Nanobody mutations against an Actinomadura DUF6406 domain-containing protein

Target, the DUF6406 domain-containing protein from Actinomadura (possibly one domain of it): MAVHNVVLQRNMQRQTEYARFMAPHARDTGDPRGPEVTLVTVVNGDENRHVLHRGDRFSVGEETWQVDRAELIGDTDWAVYLNRVA

Starting nanobody, numbered sequentially along the chain: QVQLVESGGGLVQAGGSLRLSCAASGRTSSIQTMAWFRQAPGKEREFVAAVTGQDHTYYADSVKGRFTISRDNAKNTVFLQMNSLKPEDTAVYYCAAVKFNTGSYREDLFSYWGQGTQVTVSS

This is the structural model for those sequences.
Amino acid sequence: MAVHNVVLQRNMQRQTEYARFMAPHARDTGDPRGPEVTLVTVVNGDENRHVLHRGDRFSVGEETWQVDRAELIGDTDWAVYLNRVA
Amino acid sequence: QVQLVESGGGLVQAGGSLRLSCAASGRTSSIQTMAWFRQAPGKEREFVAAVTGQDHTYYADSVKGRFTISRDNAKNTVFLQMNSLKPEDTAVYYCAAVKFNTGSYREDLFSYWGQGTQVTVSS
């Protein structure tokens, strides 16, 4: 497996060999883990929605990924850092 | 519509164990995450544990290592195994469910709620 890290900015799609990743929304909700992130993942045409914070894990096909962190940038943008953990 | 029904509550001595169940019925195919929350008298409802449709589990720090959340193979019933119970675990325990994968502690993300089951831990 070649891809272990993905960074998603607003309006960005990232394609790995097996999956497409998007972070269509992020916002500060006051949670001590940082911003709340909405992720969308697509594997073989199957779309899944996730509402996550830093440290949360989620499945992408047979792989397990984790939100390493999310950063709000100015008033309108964000960057979400994902890493594969299994 | 989804209906959630909790069972398994009761009175137990400190240090004891109890197993809660929550059965979902109705249009359950829309459910991804099931969770337990609890509310002690005079306190706000707080997150206890969650399991996602992808079988990832989440726990409040206060119960980590003592409580285990699990789900049956059909994913319509969630369980909470509560070990090493303390008087501060006394609360009404509520089952909750939502249509997406989440480990969030926020109760306002959850769309469906049971009526609760009382757990009382005596010293």

All structures and binding outcomes here were predictions drawn from modeled interfaces, not measurements.

The first mutant combined p.Ser104Asp and p.Arg106Phe in the nanobody's CDR3, and it ranked worse than the starting sequence, which stayed the parent. Binder Ser104 had grazed target Arg33 and His53, while Arg106 had rested on target Thr29 and formed a salt bridge with Glu36, despite the like charge of target Arg27 nearby. The mutant could not be placed reliably. Removing the bridge and adding a negative charge may both have been costly near Glu36.

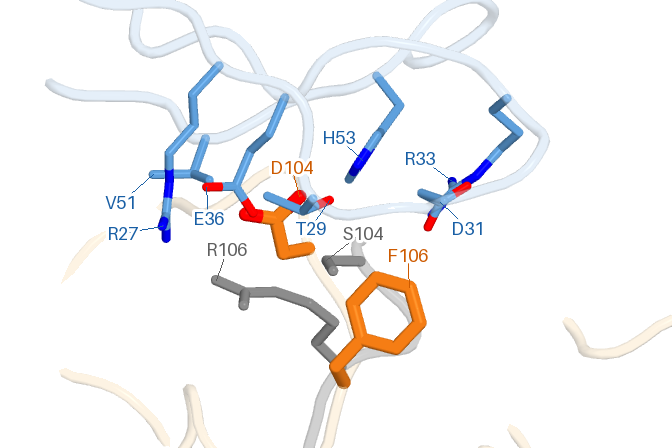
Mutations p.Ser104Asp and p.Arg106Phe overlaid on the parent pose, with old side chains gray, new ones orange and target residues, including Arg27, Arg33 and Glu36, blue. Throughout, dashed lines are the polar contacts of just the one model drawn; only those that persist from model to model count as bonds in the text.

With p.Leu109Arg in CDR3, computed binding went down. The leucine had lightly touched target Glu36 and Val51, and the mutant had no dependable pose. A long, charged side chain may have suited the nonpolar valine poorly, even with an acid nearby. The parent sequence was retained.

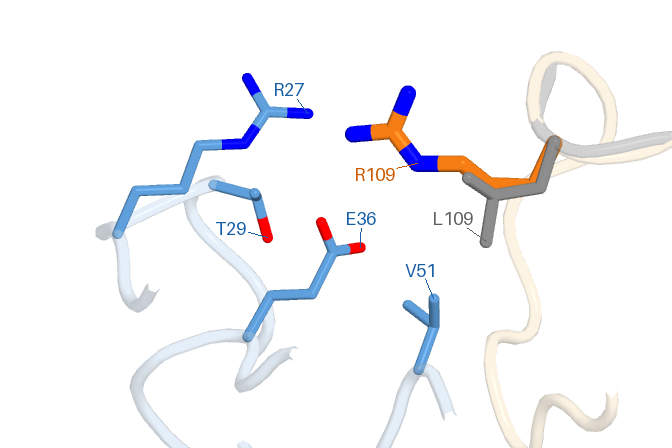
Mutation p.Leu109Arg overlaid on the parent pose, near target Glu36 and Val51.

The CDR3 pair p.Phe100Ile and p.Gly103Ser ranked better and became the parent sequence. Binder Ile100 kept the phenylalanine's packing against target Arg49 and Val51 and added His50. Gly103 had only skimmed target Arg33, Val51 and Asp56, whereas serine made backbone hydrogen bonds with Arg33 and Val51 and further hydrogen bonds to His53 and Asp56. Nearby, binder Ser104 gained a hydrogen bond to target Glu36, and binder Tyr105 settled against Arg33. A small hydroxyl seemed well suited to this polar patch, although neither mutation was tested alone.

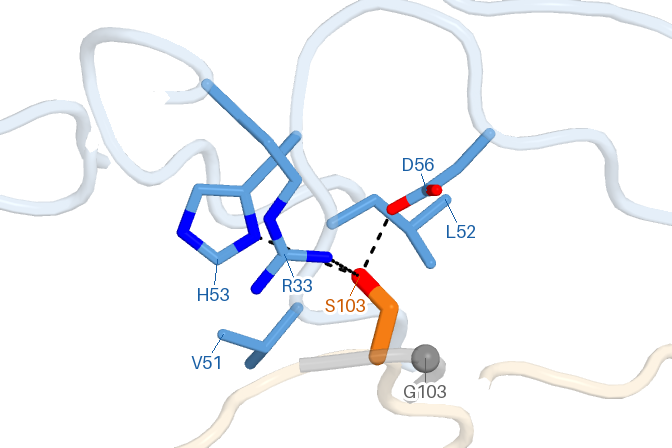
Mutation p.Gly103Ser with target Arg33, Val51, His53 and Asp56.

Combining p.Gln32Ser in CDR1 with p.Arg106Lys in CDR3 was computed to be strongly unfavorable, and both were dropped. Binder Gln32 had made only glancing contact with target Asn48, while Arg106 had paired with target Glu36. No reliable complex emerged. Since lysine preserved the charge, arginine's reach or hydrogen-bonding geometry may have mattered, but the CDR1 change could also have contributed.

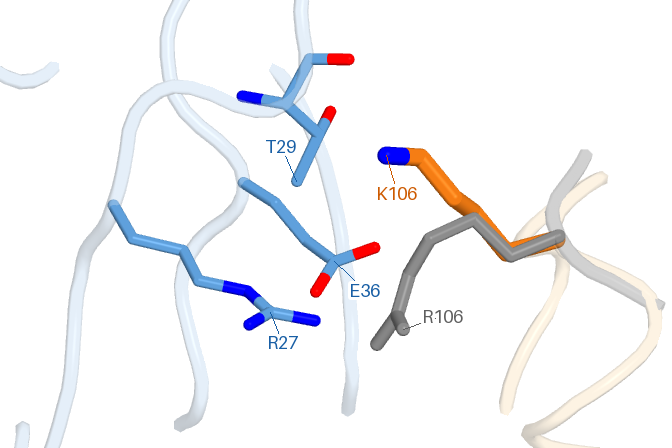
Mutation p.Arg106Lys overlaid on the parent pose, near target Arg27, Thr29 and Glu36.

The single CDR3 mutation p.Ser103Asn ranked far worse and was discarded. Serine had bonded with target Arg33, Val51, His53 and Asp56, and the mutant's placement was uncertain. Asparagine is also polar, so its larger size or different geometry probably did not fit that network.

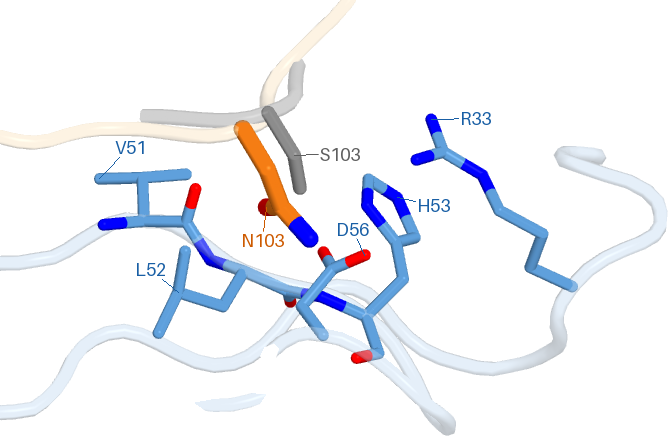
Mutation p.Ser103Asn overlaid on the parent pose, near target Val51, His53 and Asp56.

In CDR2, p.His56Asn was computed to be favorable and was carried forward. Histidine had lain against target Arg57 and Phe58 and hydrogen-bonded to Ser59. Asparagine instead bonded to the backbone of Arg57, while binder Tyr58 lost its own bond to that backbone. The compact amide may have fitted this strand better, though the contacts alone did not explain the gain.

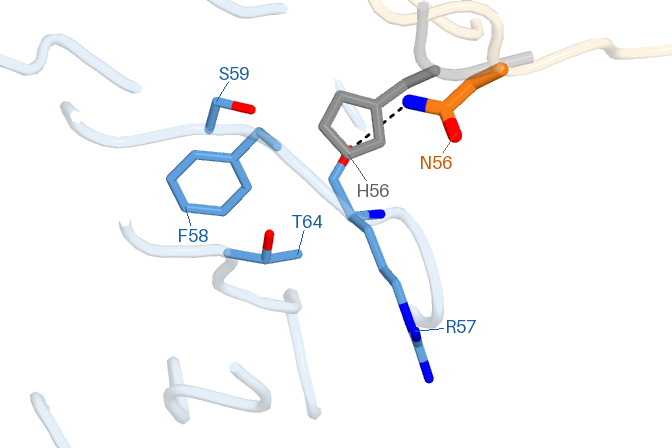
Mutation p.His56Asn with target Arg57, Phe58 and Ser59.

When p.Gln54Glu and p.Asn56Phe were made together in CDR2, computed binding went down sharply. Binder Gln54 had contacted target Phe58 and Ser59 and bonded to the Ser59 backbone. Glutamate still touched and bonded to Ser59, but no longer through that backbone. Binder Phe56 lay against target Arg57 and Phe58 without asparagine's backbone bond. Farther away, binder Ile100 and Leu109 lost their packing with target His50 and Val51, respectively. Aromatic contact apparently did not make up for these losses, and the parent sequence stood.

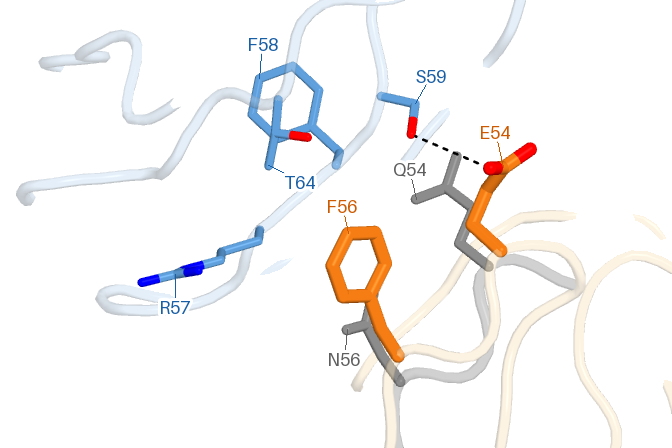
Mutations p.Gln54Glu and p.Asn56Phe with target Arg57, Phe58 and Ser59.

The CDR3 mutant p.Phe110Tyr ranked better and became the parent sequence. Neither side chain touched the target consistently, so direct contacts did not account for the result.

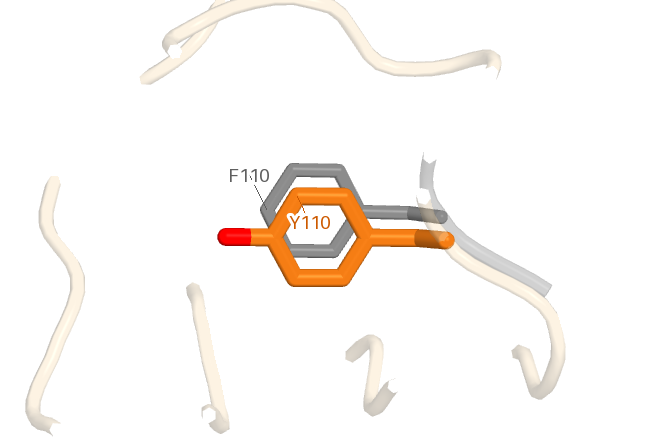
Mutation p.Phe110Tyr, with no target residue close enough to be drawn.

With p.Val98Thr and p.Tyr105Phe, both in CDR3, computed binding went up, and both were kept. Binder position 98 had no persistent target contact before or after, and the ring at 105 lay against target Arg33 with or without its hydroxyl. The contacts left both the cause and each mutation's share unresolved.

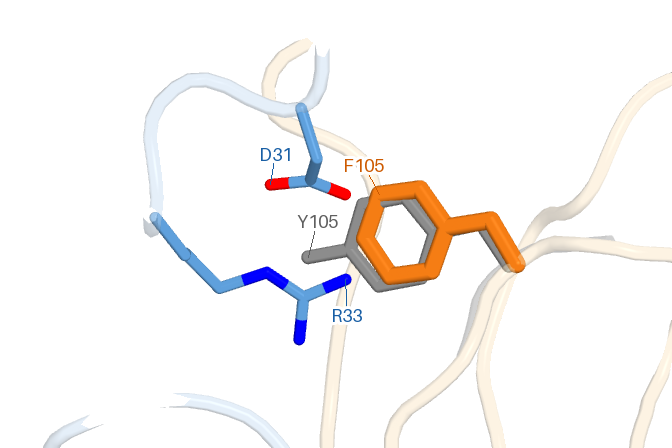
Mutation p.Tyr105Phe with target Asp31 and Arg33.

The CDR3 combination of p.Ser103Lys and p.Phe105Asn ranked far worse and was not kept. Serine's hydrogen-bond network and the ring's contact with target Arg33 gave way to an uncertain pose. Lysine was plausibly too long for the serine's site, and asparagine offered less surface for the arginine to lie against.

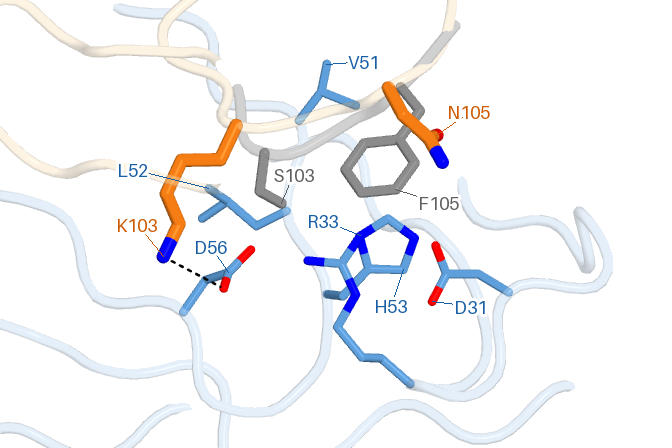
Mutations p.Ser103Lys and p.Phe105Asn overlaid on the parent pose, near target Arg33, His53 and Asp56.

Restoring two starting residues through p.Ser103Gly and p.Phe105Tyr was computed to be strongly unfavorable, leaving the parent sequence unchanged. The mutant had no trustworthy placement. Earlier parents had accommodated Tyr105 against target Arg33, so losing the hydroxyl near target His53 and Asp56 seemed the likelier cause, although this pair did not isolate it.

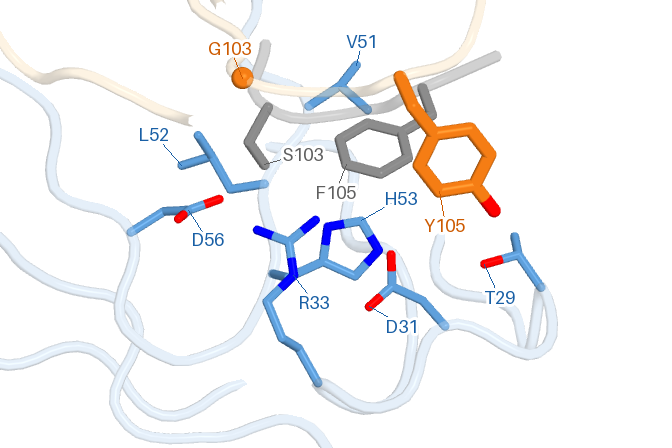
Mutations p.Ser103Gly and p.Phe105Tyr overlaid on the parent pose, near target Arg33, His53 and Asp56.

For p.Ser103Leu with p.Arg106Asp in CDR3, computed binding fell steeply, and the mutant was set aside. Its contacts could not be assigned reliably. Leucine's side chain could not reproduce serine's hydrogen bonds, and aspartate replaced the salt-bridge partner of target Glu36 with a like charge. Any attraction to target Arg27 was apparently insufficient.

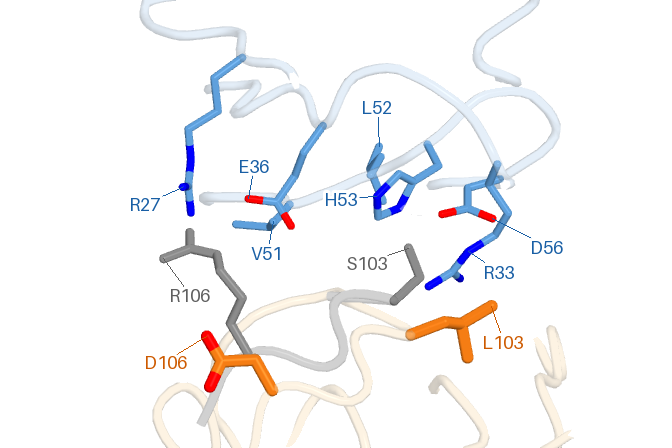
Mutations p.Ser103Leu and p.Arg106Asp overlaid on the parent pose, near target Arg27, Glu36, His53 and Asp56.

The CDR3 mutant carrying p.Thr102Arg and p.Ser104Gly ranked far worse and was dropped. Binder Thr102 had rested on target Val51 and bonded to its backbone, and Ser104 had bonded to target Glu36. No clear binding mode was predicted. Arginine may have crowded the strand, while glycine removed a hydroxyl and perhaps loosened the loop.

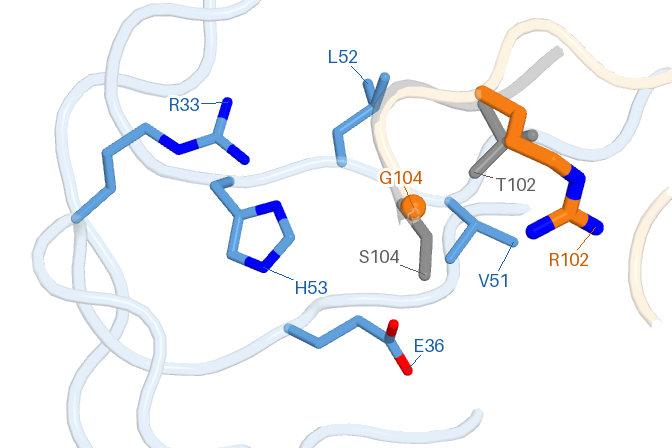
Mutations p.Thr102Arg and p.Ser104Gly overlaid on the parent pose, near target Glu36 and Val51.

Enlarging a CDR3 ring through p.Phe105Trp was computed to be unfavorable. Phenylalanine had packed against target Arg33, whereas tryptophan only brushed Asp31 and Arg33, suggesting that the bigger ring could not seat as well. The parent sequence kept Phe105.

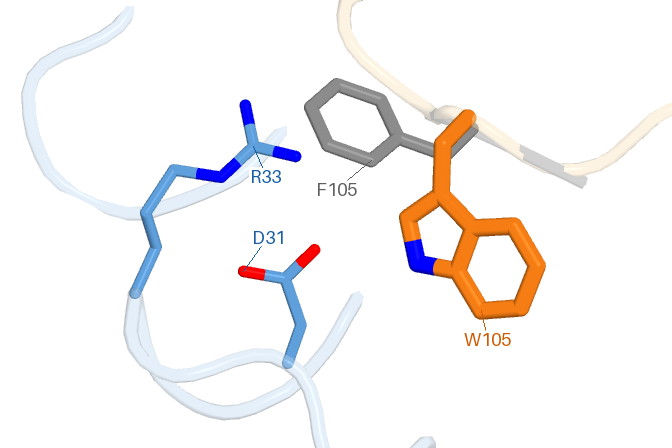
Mutation p.Phe105Trp with target Asp31 and Arg33.

At the same position, p.Phe105Leu ranked worse and was not adopted. Leucine made only marginal contact with target Arg33, perhaps because it lacked the flat face that phenylalanine could present to an arginine.

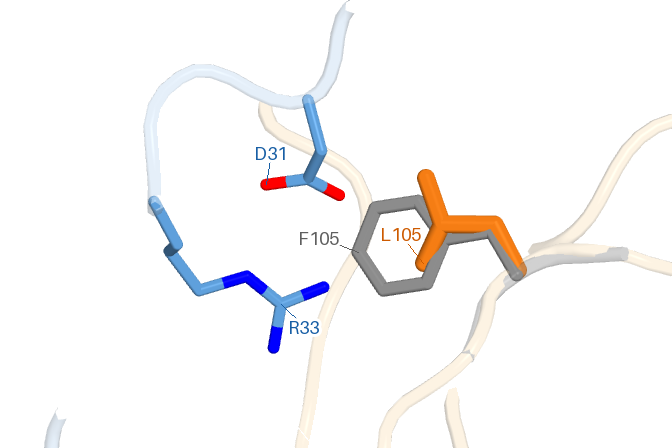
Mutation p.Phe105Leu with target Asp31 and Arg33.

Pairing p.Gln54Tyr in CDR2 with p.Ser103Gln in CDR3 sent computed binding far down, and the parent sequence stood. Binder Gln54 had bonded to the backbone of target Ser59, and Ser103 to the patch around target His53 and Asp56. The mutant's pose was unresolved, and added bulk at either site could have disrupted those bonds.

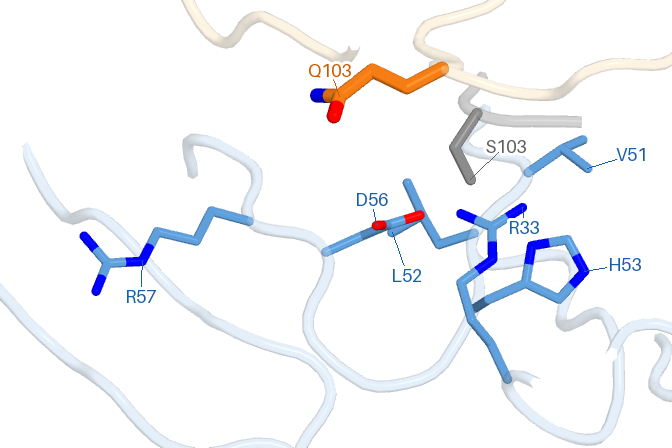
Mutation p.Ser103Gln overlaid on the parent pose, near target Arg33, Val51, His53 and Asp56.

The best design overall carried p.His56Asn, p.Val98Thr, p.Phe100Ile, p.Gly103Ser, p.Tyr105Phe and p.Phe110Tyr. It ranked far better than the start, and its interface was predicted with confidence.

Final nanobody: QVQLVESGGGLVQAGGSLRLSCAASGRTSSIQTMAWFRQAPGKEREFVAAVTGQDNTYYADSVKGRFTISRDNAKNTVFLQMNSLKPEDTAVYYCAATKINTSSFREDLYSYWGQGTQVTVSS

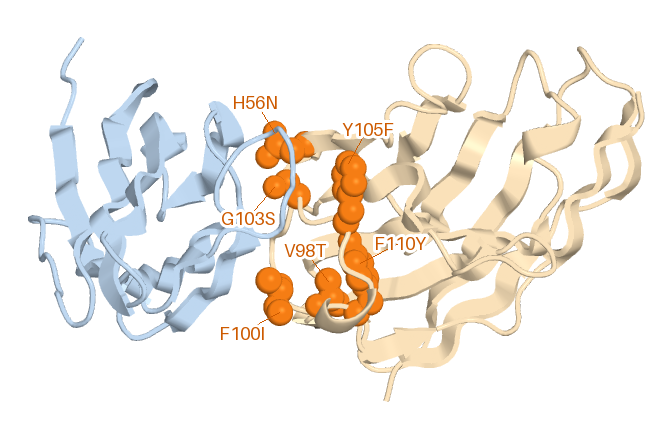
The whole final complex, with the target pale blue, the binder pale orange and side chains that differ from the start as orange spheres.

The predictions favored a CDR3 running along the target strand from Arg49 to Val51. There, binder Ile100 and Leu109 supplied nonpolar packing, Asn101 paired backbone to backbone with target Arg49 and Val51, and the compact Thr102 bonded to the Val51 backbone. They also favored serines at binder positions 103, facing target His53 and Asp56, and 104, facing Glu36, along with phenylalanine at 105 against target Arg33 and arginine at 106 paired with Glu36. In CDR2, the preferred residues were the neutral amides Gln54 and Asn56, which reached the target backbone at Ser59 and Arg57. Binder Thr98 and Tyr110 were retained without an evident contact role.

The predictions disfavored every mutant that replaced binder Ser103 or Arg106, although among those only p.Ser103Asn was tested alone. They also argued against tryptophan or leucine at 105, arginine at 109, and the paired changes that replaced the hydrogen-bonding residues at 54 and 56 or at 102 and 104.